Student: The target is a ParB N-terminal domain-containing protein from Actinomycetes: MSQREFFQFLAYRWDVTKAQQIAATLPVHRFDPQPWFGWLNAVALNEEHISTVDLDRPIIAVRLREAEGNAMIIDGWHRIARAQREGVTALPIVVLSEDQEYQVRIFGGDKPGKHGS

The starting nanobody, numbered sequentially, is: EVQLQASGGGFVQPGGSLRLSCAASGATSNLFLKGWFRQAPGKEREFVSAIMTTRRPTHYYADSVKGRFTISRDNSKNTVYLQMNSLRAEDTATYYCAWLGRRGPDDESDYWGQGTQVTVSS

Computed backbone of the complex, before any changes:
Amino acid sequence: MSQREFFQFLAYRWDVTKAQQIAATLPVHRFDPQPWFGWLNAVALNEEHISTVDLDRPIIAVRLREAEGNAMIIDGWHRIARAQREGVTALPIVVLSEDQEYQVRIFGGDKPGKHGS
Amino acid sequence: EVQLQASGGGFVQPGGSLRLSCAASGATSNLFLKGWFRQAPGKEREFVSAIMTTRRPTHYYADSVKGRFTISRDNSKNTVYLQMNSLRAEDTATYYCAWLGRRGPDDESDYWGQGTQVTVSS
């Protein structure tokens, strides 16, 4: 069966597989990952995966409706960690809108636990 | 510009308590993610706790401090606190606060305090 990926942070959980499907329809931009380096230790990373990730796969960020449009990275933290190690200053990124984020949010903020289908 | 001042560190015996403060000056309304990190000599900086300061704030703790440390905020003082209870020798470190804003390419911010020393020893 296909693997489902999710990301959990600060009592939020997102369906990364669904986010990737939405992201495939959106424009790809570039960003400097440096401002995120200081926060790498705030997320759970598998040290062994950092050297093997594909830096050409776009990072996924989502805008949070309750955070006045601030964006959180929900896919690509290992790519950011690799960028830090290798001195990479530009990575591809896709940003999901507040409405798209809410669709892929499993729980967190004003969205309670189990999401019905 | 935003400046963060971390304070409240000190020397304390095991089992004791300290309360750290991270006070911000400047316009911080765009800073939604606020956290504490620590670094002991010879070790990598590690995450301690964070708060997302939205209308319904959420909190997160590293497993090593869960149940002993509490993060909180006081909006009127533009300050985030870390209450540290049941302190252990392994909590000895320089503690840093960091505040983050990510509204877009023209509105990205990452501010770090200078740190405050916490020493837990008998």

Every structure and outcome here reflects a computed view of the interface rather than a measurement.

The first mutant puts asparagine in place of the binder's Phe32 (CDR1), which touches target Ala67 and Asn70, and methionine in place of Ala98 (CDR3), which touches target Trp39. How well does it bind?

Tutor: Probably far less well than the start, which remains the baseline. No reliable pose emerges, so lost aromatic packing and crowding at Trp39 are only guesses.

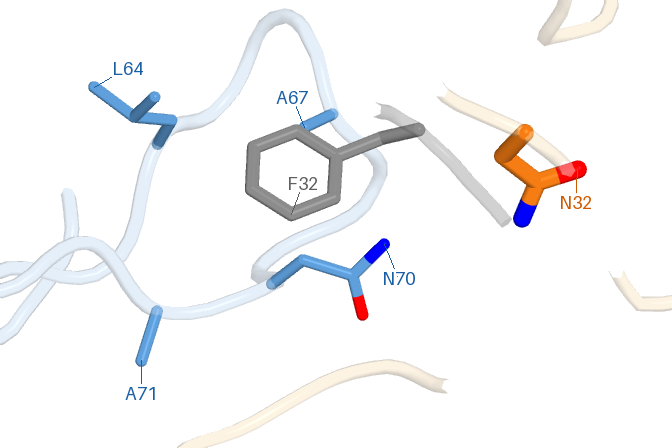
Asparagine (orange) in place of Phe32 (gray), with target Leu64, Ala67, Asn70 and Ala71 (blue). Throughout, dashed lines are the polar contacts of just the one model drawn; a bond that most other predictions lack is treated as absent in the text.

Student: How does lysine in place of Arg56 (CDR2), with valine in place of Arg103 (CDR3), compare? Arg56 grazes target Asp110; Arg103 touches target Asn70, and its backbone hydrogen-bonds to target Arg63.

Tutor: Predicted affinity falls far short of the baseline. Lys56 has no stable contact, and Val103 shifts to target Trp36 and Ala71, suggesting an unfavorable loop rearrangement.

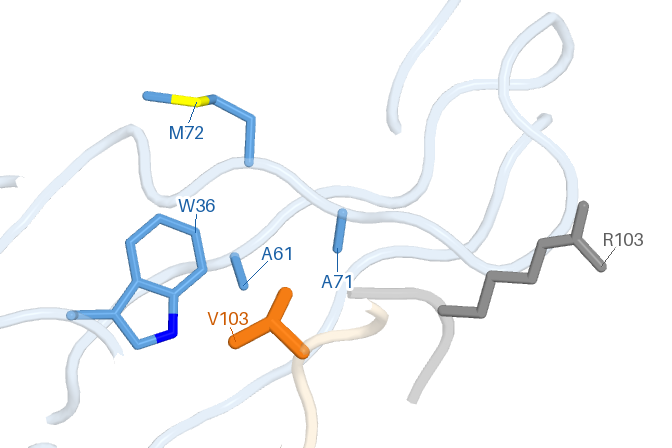
Valine in place of Arg103, poses overlaid, with target Trp36 and Ala71.

Student: Is glutamine in place of Asn30 (CDR1), with serine in place of Asp110 (CDR3), worth keeping? Asn30's backbone bonds to target Asn70; the binder's Asp110 skims target Pro35 and Trp39.

Tutor: Yes, predicted binding improves, making this the baseline. Gln30 keeps the bond, while Ser110 rests against Pro35 and hydrogen-bonds to its backbone, taking over from binder Arg102. A small, neutral hydrogen-bond donor may suit that spot.

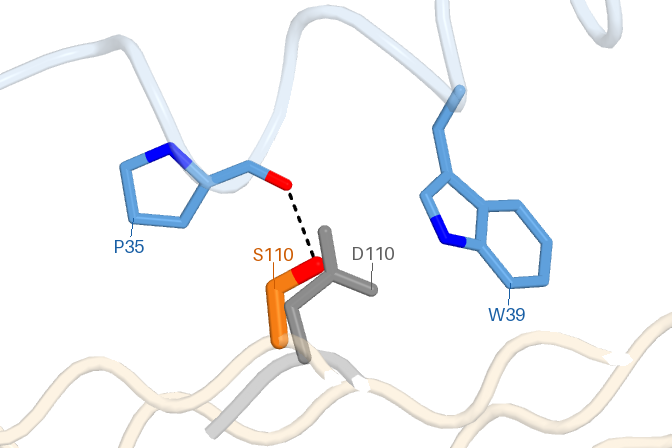
Serine in place of binder Asp110, with target Pro35 and Trp39.

Student: Next comes tryptophan in place of Gln30, still bonded to target Asn70, and proline in place of Leu100 (CDR3), which lies against target Pro35, Trp36 and Trp39. Does it bind more tightly?

Tutor: No, far less tightly by prediction, and without a dependable pose. Proline may distort the loop, though tryptophan's bulk could also matter.

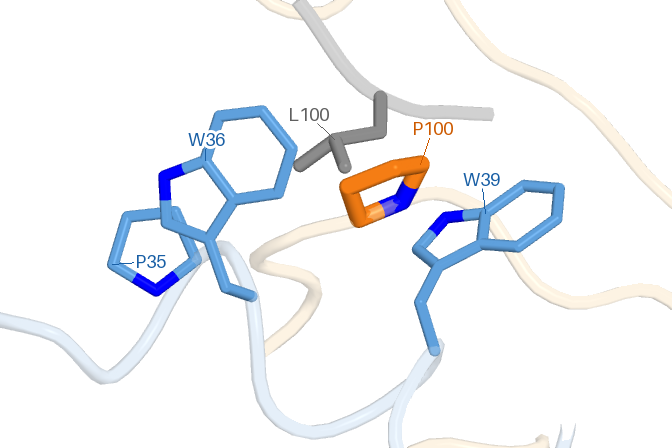
Proline in place of Leu100, with target Pro35, Trp36 and Trp39.

Student: How does binding change with isoleucine in place of Leu33 (CDR1), which touches target Phe9 and Trp39, and leucine in place of Arg56, which lacks a steady partner?

Tutor: The pair erodes predicted binding. Leu56 reaches target Gly109 and Asp110, but Ile33 loses Phe9, perhaps because branching near the backbone fits less well.

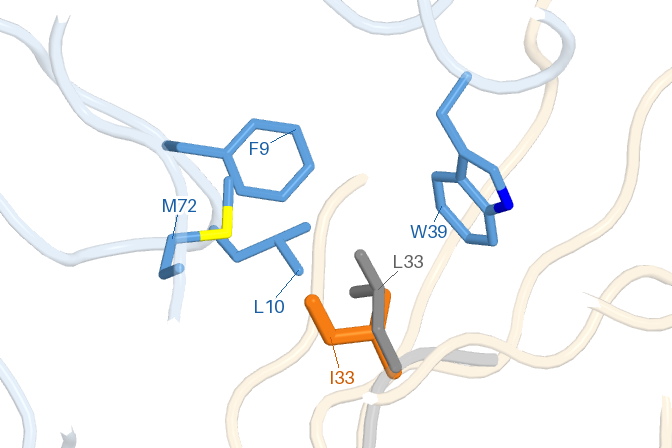
Isoleucine in place of Leu33, with target Phe9, Leu10 and Trp39.

Student: Take methionine in place of Arg102 (CDR3), which touches target Trp36 and Ala71 and bonds through its backbone to target Asn70 and Ala71. How well does that bind?

Tutor: Probably better, and it becomes the baseline. Met102 retains Trp36 and the backbone bonds, while binder Pro105 gains target Ile93. This largely nonpolar patch likely prefers an uncharged side chain.

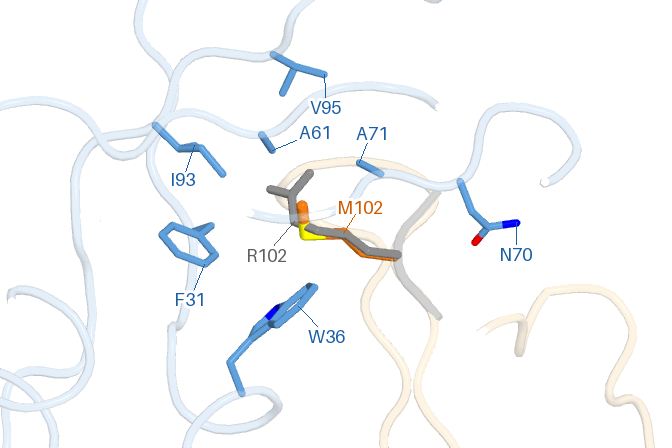
Methionine in place of Arg102, with target Trp36, Asn70, Ala71 and Ile93.

Student: How does aspartate in place of Phe32, with tyrosine in place of Lys34 (CDR1), compare? Phe32 meets target Ala67 and Asn70; Lys34 brushes target Trp39.

Tutor: It falls far below the baseline in predicted affinity. Asp32 keeps its partners and adds a hydrogen bond to Asn70, and Tyr34 stays marginal, but binder Leu33 and Met52 lose target Phe9 and Tyr12, respectively. Partly burying a charge may outweigh the new bond.

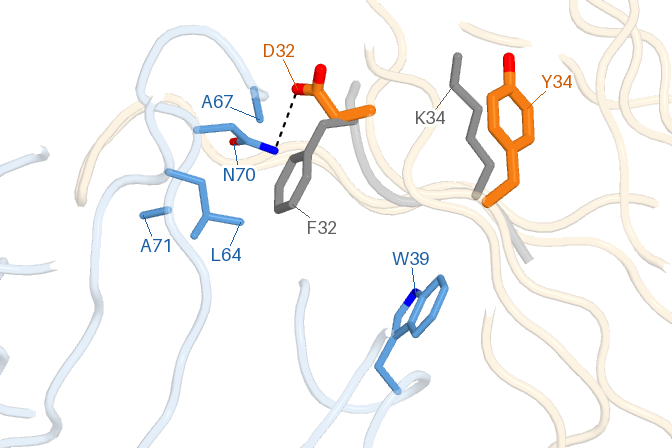
Aspartate and tyrosine in place of Phe32 and Lys34, with target Trp39, Ala67 and Asn70.

Student: Would you keep phenylalanine in place of Leu100, with isoleucine in place of Arg103? Leu100 covers target Pro35, Trp36 and Trp39; Arg103 bonds to target Arg63 and forms a salt bridge with target Glu68.

Tutor: No, predicted binding declines sharply. The pose changes, with Phe100 on target Trp39 and Ala42, and Ile103 on Trp36 and Ala71. Extra bulk or lost polar anchoring could be responsible.

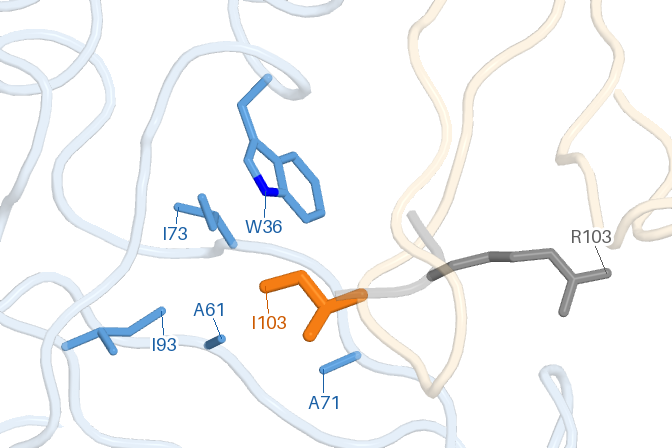
Isoleucine in place of Arg103, poses overlaid, with target Trp36 and Ala71.

Student: Is binding tighter with isoleucine in place of that same Leu100, and valine in place of Glu108 (CDR3), which touches target Pro35 and hydrogen-bonds to target Trp36?

Tutor: Yes, it is predicted to be tighter, and this becomes the baseline. Ile100 keeps leucine's partners, Val108 keeps only Pro35, and binder Met102 gains target Phe31. Removing a charge beside nonpolar rings plausibly helps.

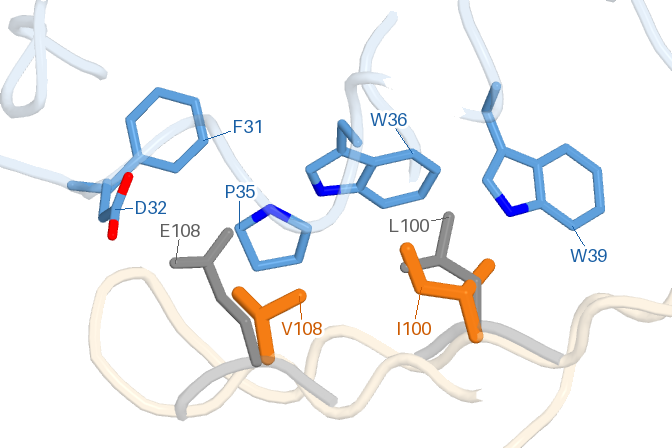
Isoleucine and valine in place of Leu100 and Glu108, with target Pro35, Trp36 and Trp39.

Student: What happens with proline in place of Ile100 and phenylalanine in place of Met102? Ile100 touches target Pro35, Trp36 and Trp39; Met102 touches target Phe31, Trp36 and Ala71.

Tutor: Modelled binding erodes badly. Pro100 loses Pro35; Phe102 gains target Ala61 and Ile93 but loses Phe31 and the bond to Asn70. Proline's constrained backbone is again a suspect, though never tested alone.

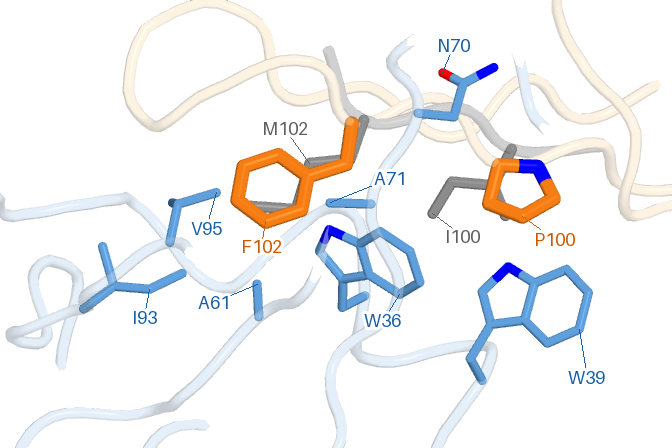
Proline and phenylalanine in place of Ile100 and Met102, with target Trp36, Trp39 and Ala71.

Student: How well does it bind with histidine in place of that Ile100, and arginine in place of Thr54 (CDR2), which touches target Glu66 and Ala67?

Tutor: Probably about as well, so the baseline stands. His100 keeps isoleucine's partners, while Arg54 trades Ala67 for a hydrogen bond to target Tyr12. Binder Thr58 loses its bond to target Leu10, so gains and losses may cancel.

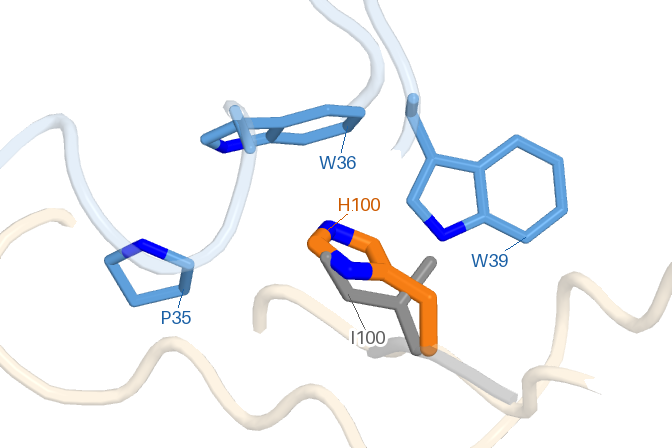
Histidine in place of Ile100, with target Pro35, Trp36 and Trp39.

Student: How does leucine in place of Ile100, with tyrosine in place of Val108, compare? Both old residues touch target Pro35.

Tutor: Its predicted affinity falls short of the baseline. Leu100 loses Pro35, while Tyr108 keeps it and bonds to the backbone of target Asp32. Binder Met102 loses target Phe31, so tyrosine's bulk may disturb the loop.

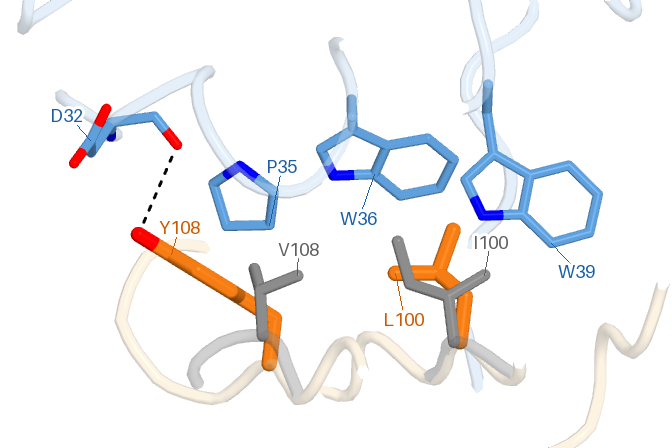
Leucine and tyrosine in place of Ile100 and Val108, with target Asp32, Pro35 and Trp36.

Student: Is it worth adopting isoleucine in place of Thr54, beside target Glu66 and Ala67, and glutamate in place of Pro105 (CDR3), against target His29, Ile93 and Val95?

Tutor: Not especially; predicted binding barely changes. Their contacts persist except for Val95, suggesting both positions are tolerant.

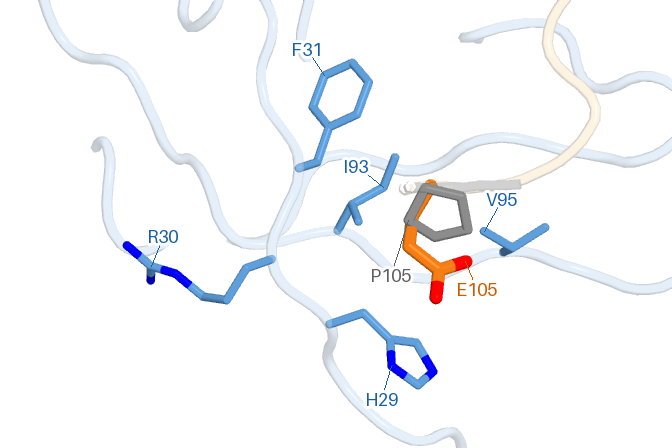
Glutamate in place of Pro105, with target His29, Ile93 and Val95.

Student: Does leucine in place of Met52 (CDR2), which touches target Leu10, Tyr12 and Leu64, tighten binding?

Tutor: No, it is expected to bind about as tightly. Leu52 retains only Tyr12, so methionine's other contacts seem dispensable.

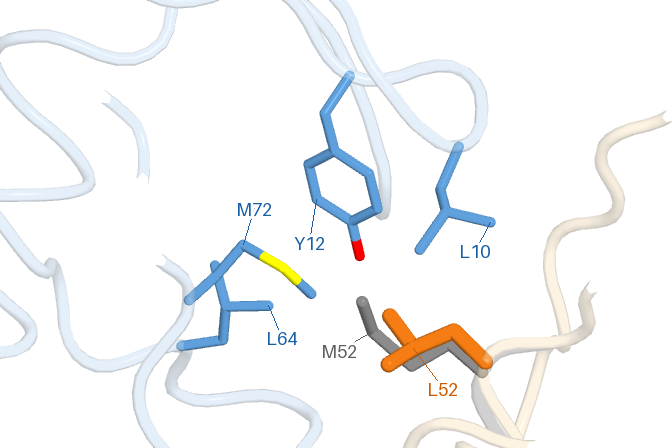
Leucine in place of Met52, with target Leu10, Tyr12 and Leu64.

Student: What is the effect of isoleucine in place of Phe32, on target Ala67 and Asn70, and valine in place of Gly35 (CDR1), which scarcely reaches target Trp39?

Tutor: Predicted binding weakens greatly. Ile32 keeps its partners and Val35 meets Trp39, but binder Phe47 loses target Ala42, and binder Met52 and Thr58 lose target Leu10. Valine may wedge the surfaces apart, or the missing ring may matter.

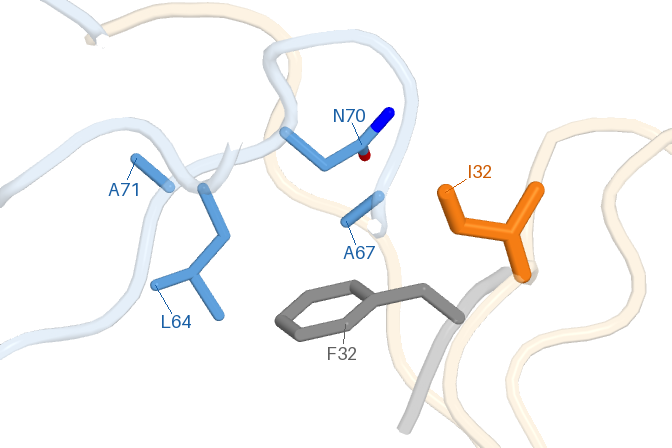
Isoleucine in place of Phe32, with target Ala67 and Asn70.

Student: How well does it bind with only leucine in place of Ile100, which touches target Pro35, Trp36 and Trp39?

Tutor: Probably about as well, so Ile100 stays. Leu100 loses Pro35 at little apparent cost. That points to position 108 for both the earlier gain with valine and the loss with tyrosine.

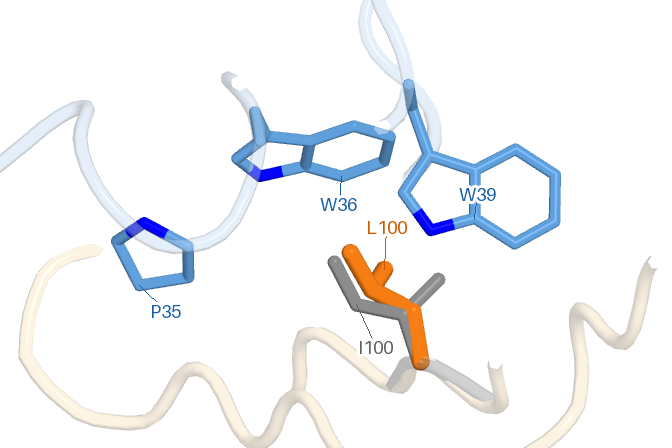
Leucine in place of Ile100, with target Pro35, Trp36 and Trp39.

Student: How does leucine in place of His59 (CDR2), with glutamine in place of Met102, compare? His59 grazes target Leu10; Met102 touches target Phe31, Trp36 and Ala71.

Tutor: Predicted affinity closely matches the baseline, which stays. Leu59 has no lasting contact; Gln102 hydrogen-bonds to Trp36 and keeps the backbone pairing with Ala71. A flexible, neutral side chain seems sufficient there.

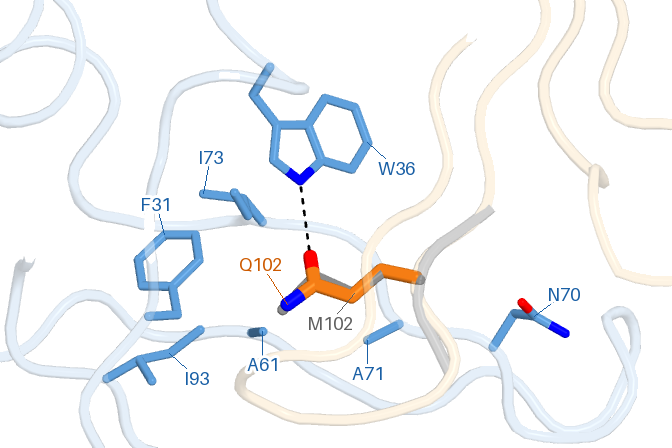
Glutamine in place of Met102, with target Phe31, Trp36 and Ala71.

Student: Would you keep isoleucine in place of Leu33, now touching target Phe9, Leu10, Trp36 and Trp39, with alanine in place of Ile100, on target Pro35 and those tryptophans?

Tutor: No, predicted binding declines. Ile33 trades Phe9 for target Met72, and Ala100 loses Pro35. Either altered branching or reduced size could loosen the packing.

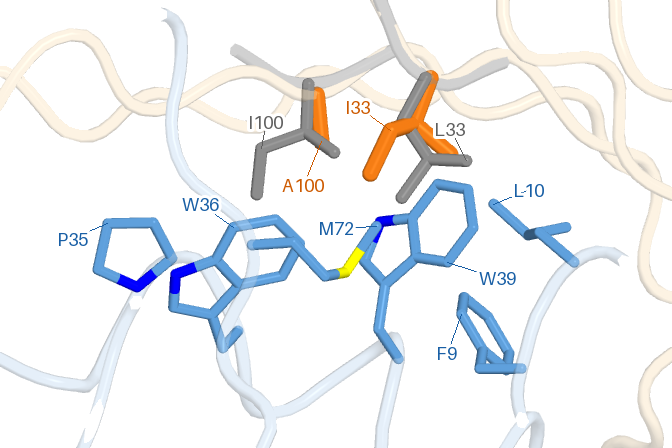
Isoleucine and alanine in place of Leu33 and Ile100, with target Phe9, Pro35, Trp36 and Trp39.

Student: Which design comes out best?

Tutor: The one carrying Gln30, Ile100, Met102, Val108 and Ser110, predicted to bind far better than the start: EVQLQASGGGFVQPGGSLRLSCAASGATSQLFLKGWFRQAPGKEREFVSAIMTTRRPTHYYADSVKGRFTISRDNSKNTVYLQMNSLRAEDTATYYCAWIGMRGPDDVSSYWGQGTQVTVSS

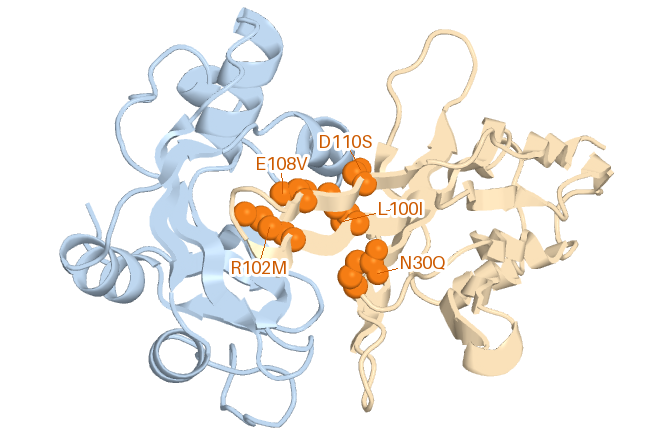
The final complex, with the target pale blue, the binder pale orange and the changed side chains as orange spheres.

Student: What does this target want from a binder?

Tutor: The predictions favor nonpolar cover over target Pro35, Trp36 and Trp39, supplied by binder Leu33, framework Phe37, isoleucine or leucine at 100, and a compact valine at 108. They favor neutral side chains nearby: serine at 110, and methionine or glutamine at 102, whose backbone pairs with target Ala71. Binder positions 52, 54 and 105 look more forgiving.

They also favor keeping binder Phe32 against target Ala67 and Asn70, and binder Arg103 beside target Arg63. They disfavor tyrosine at 108, proline at 100, isoleucine at 33 and larger residues at 35 or 98. These warnings come from paired edits, so individual blame is uncertain, except for tyrosine at 108, whose partner edit changes little alone.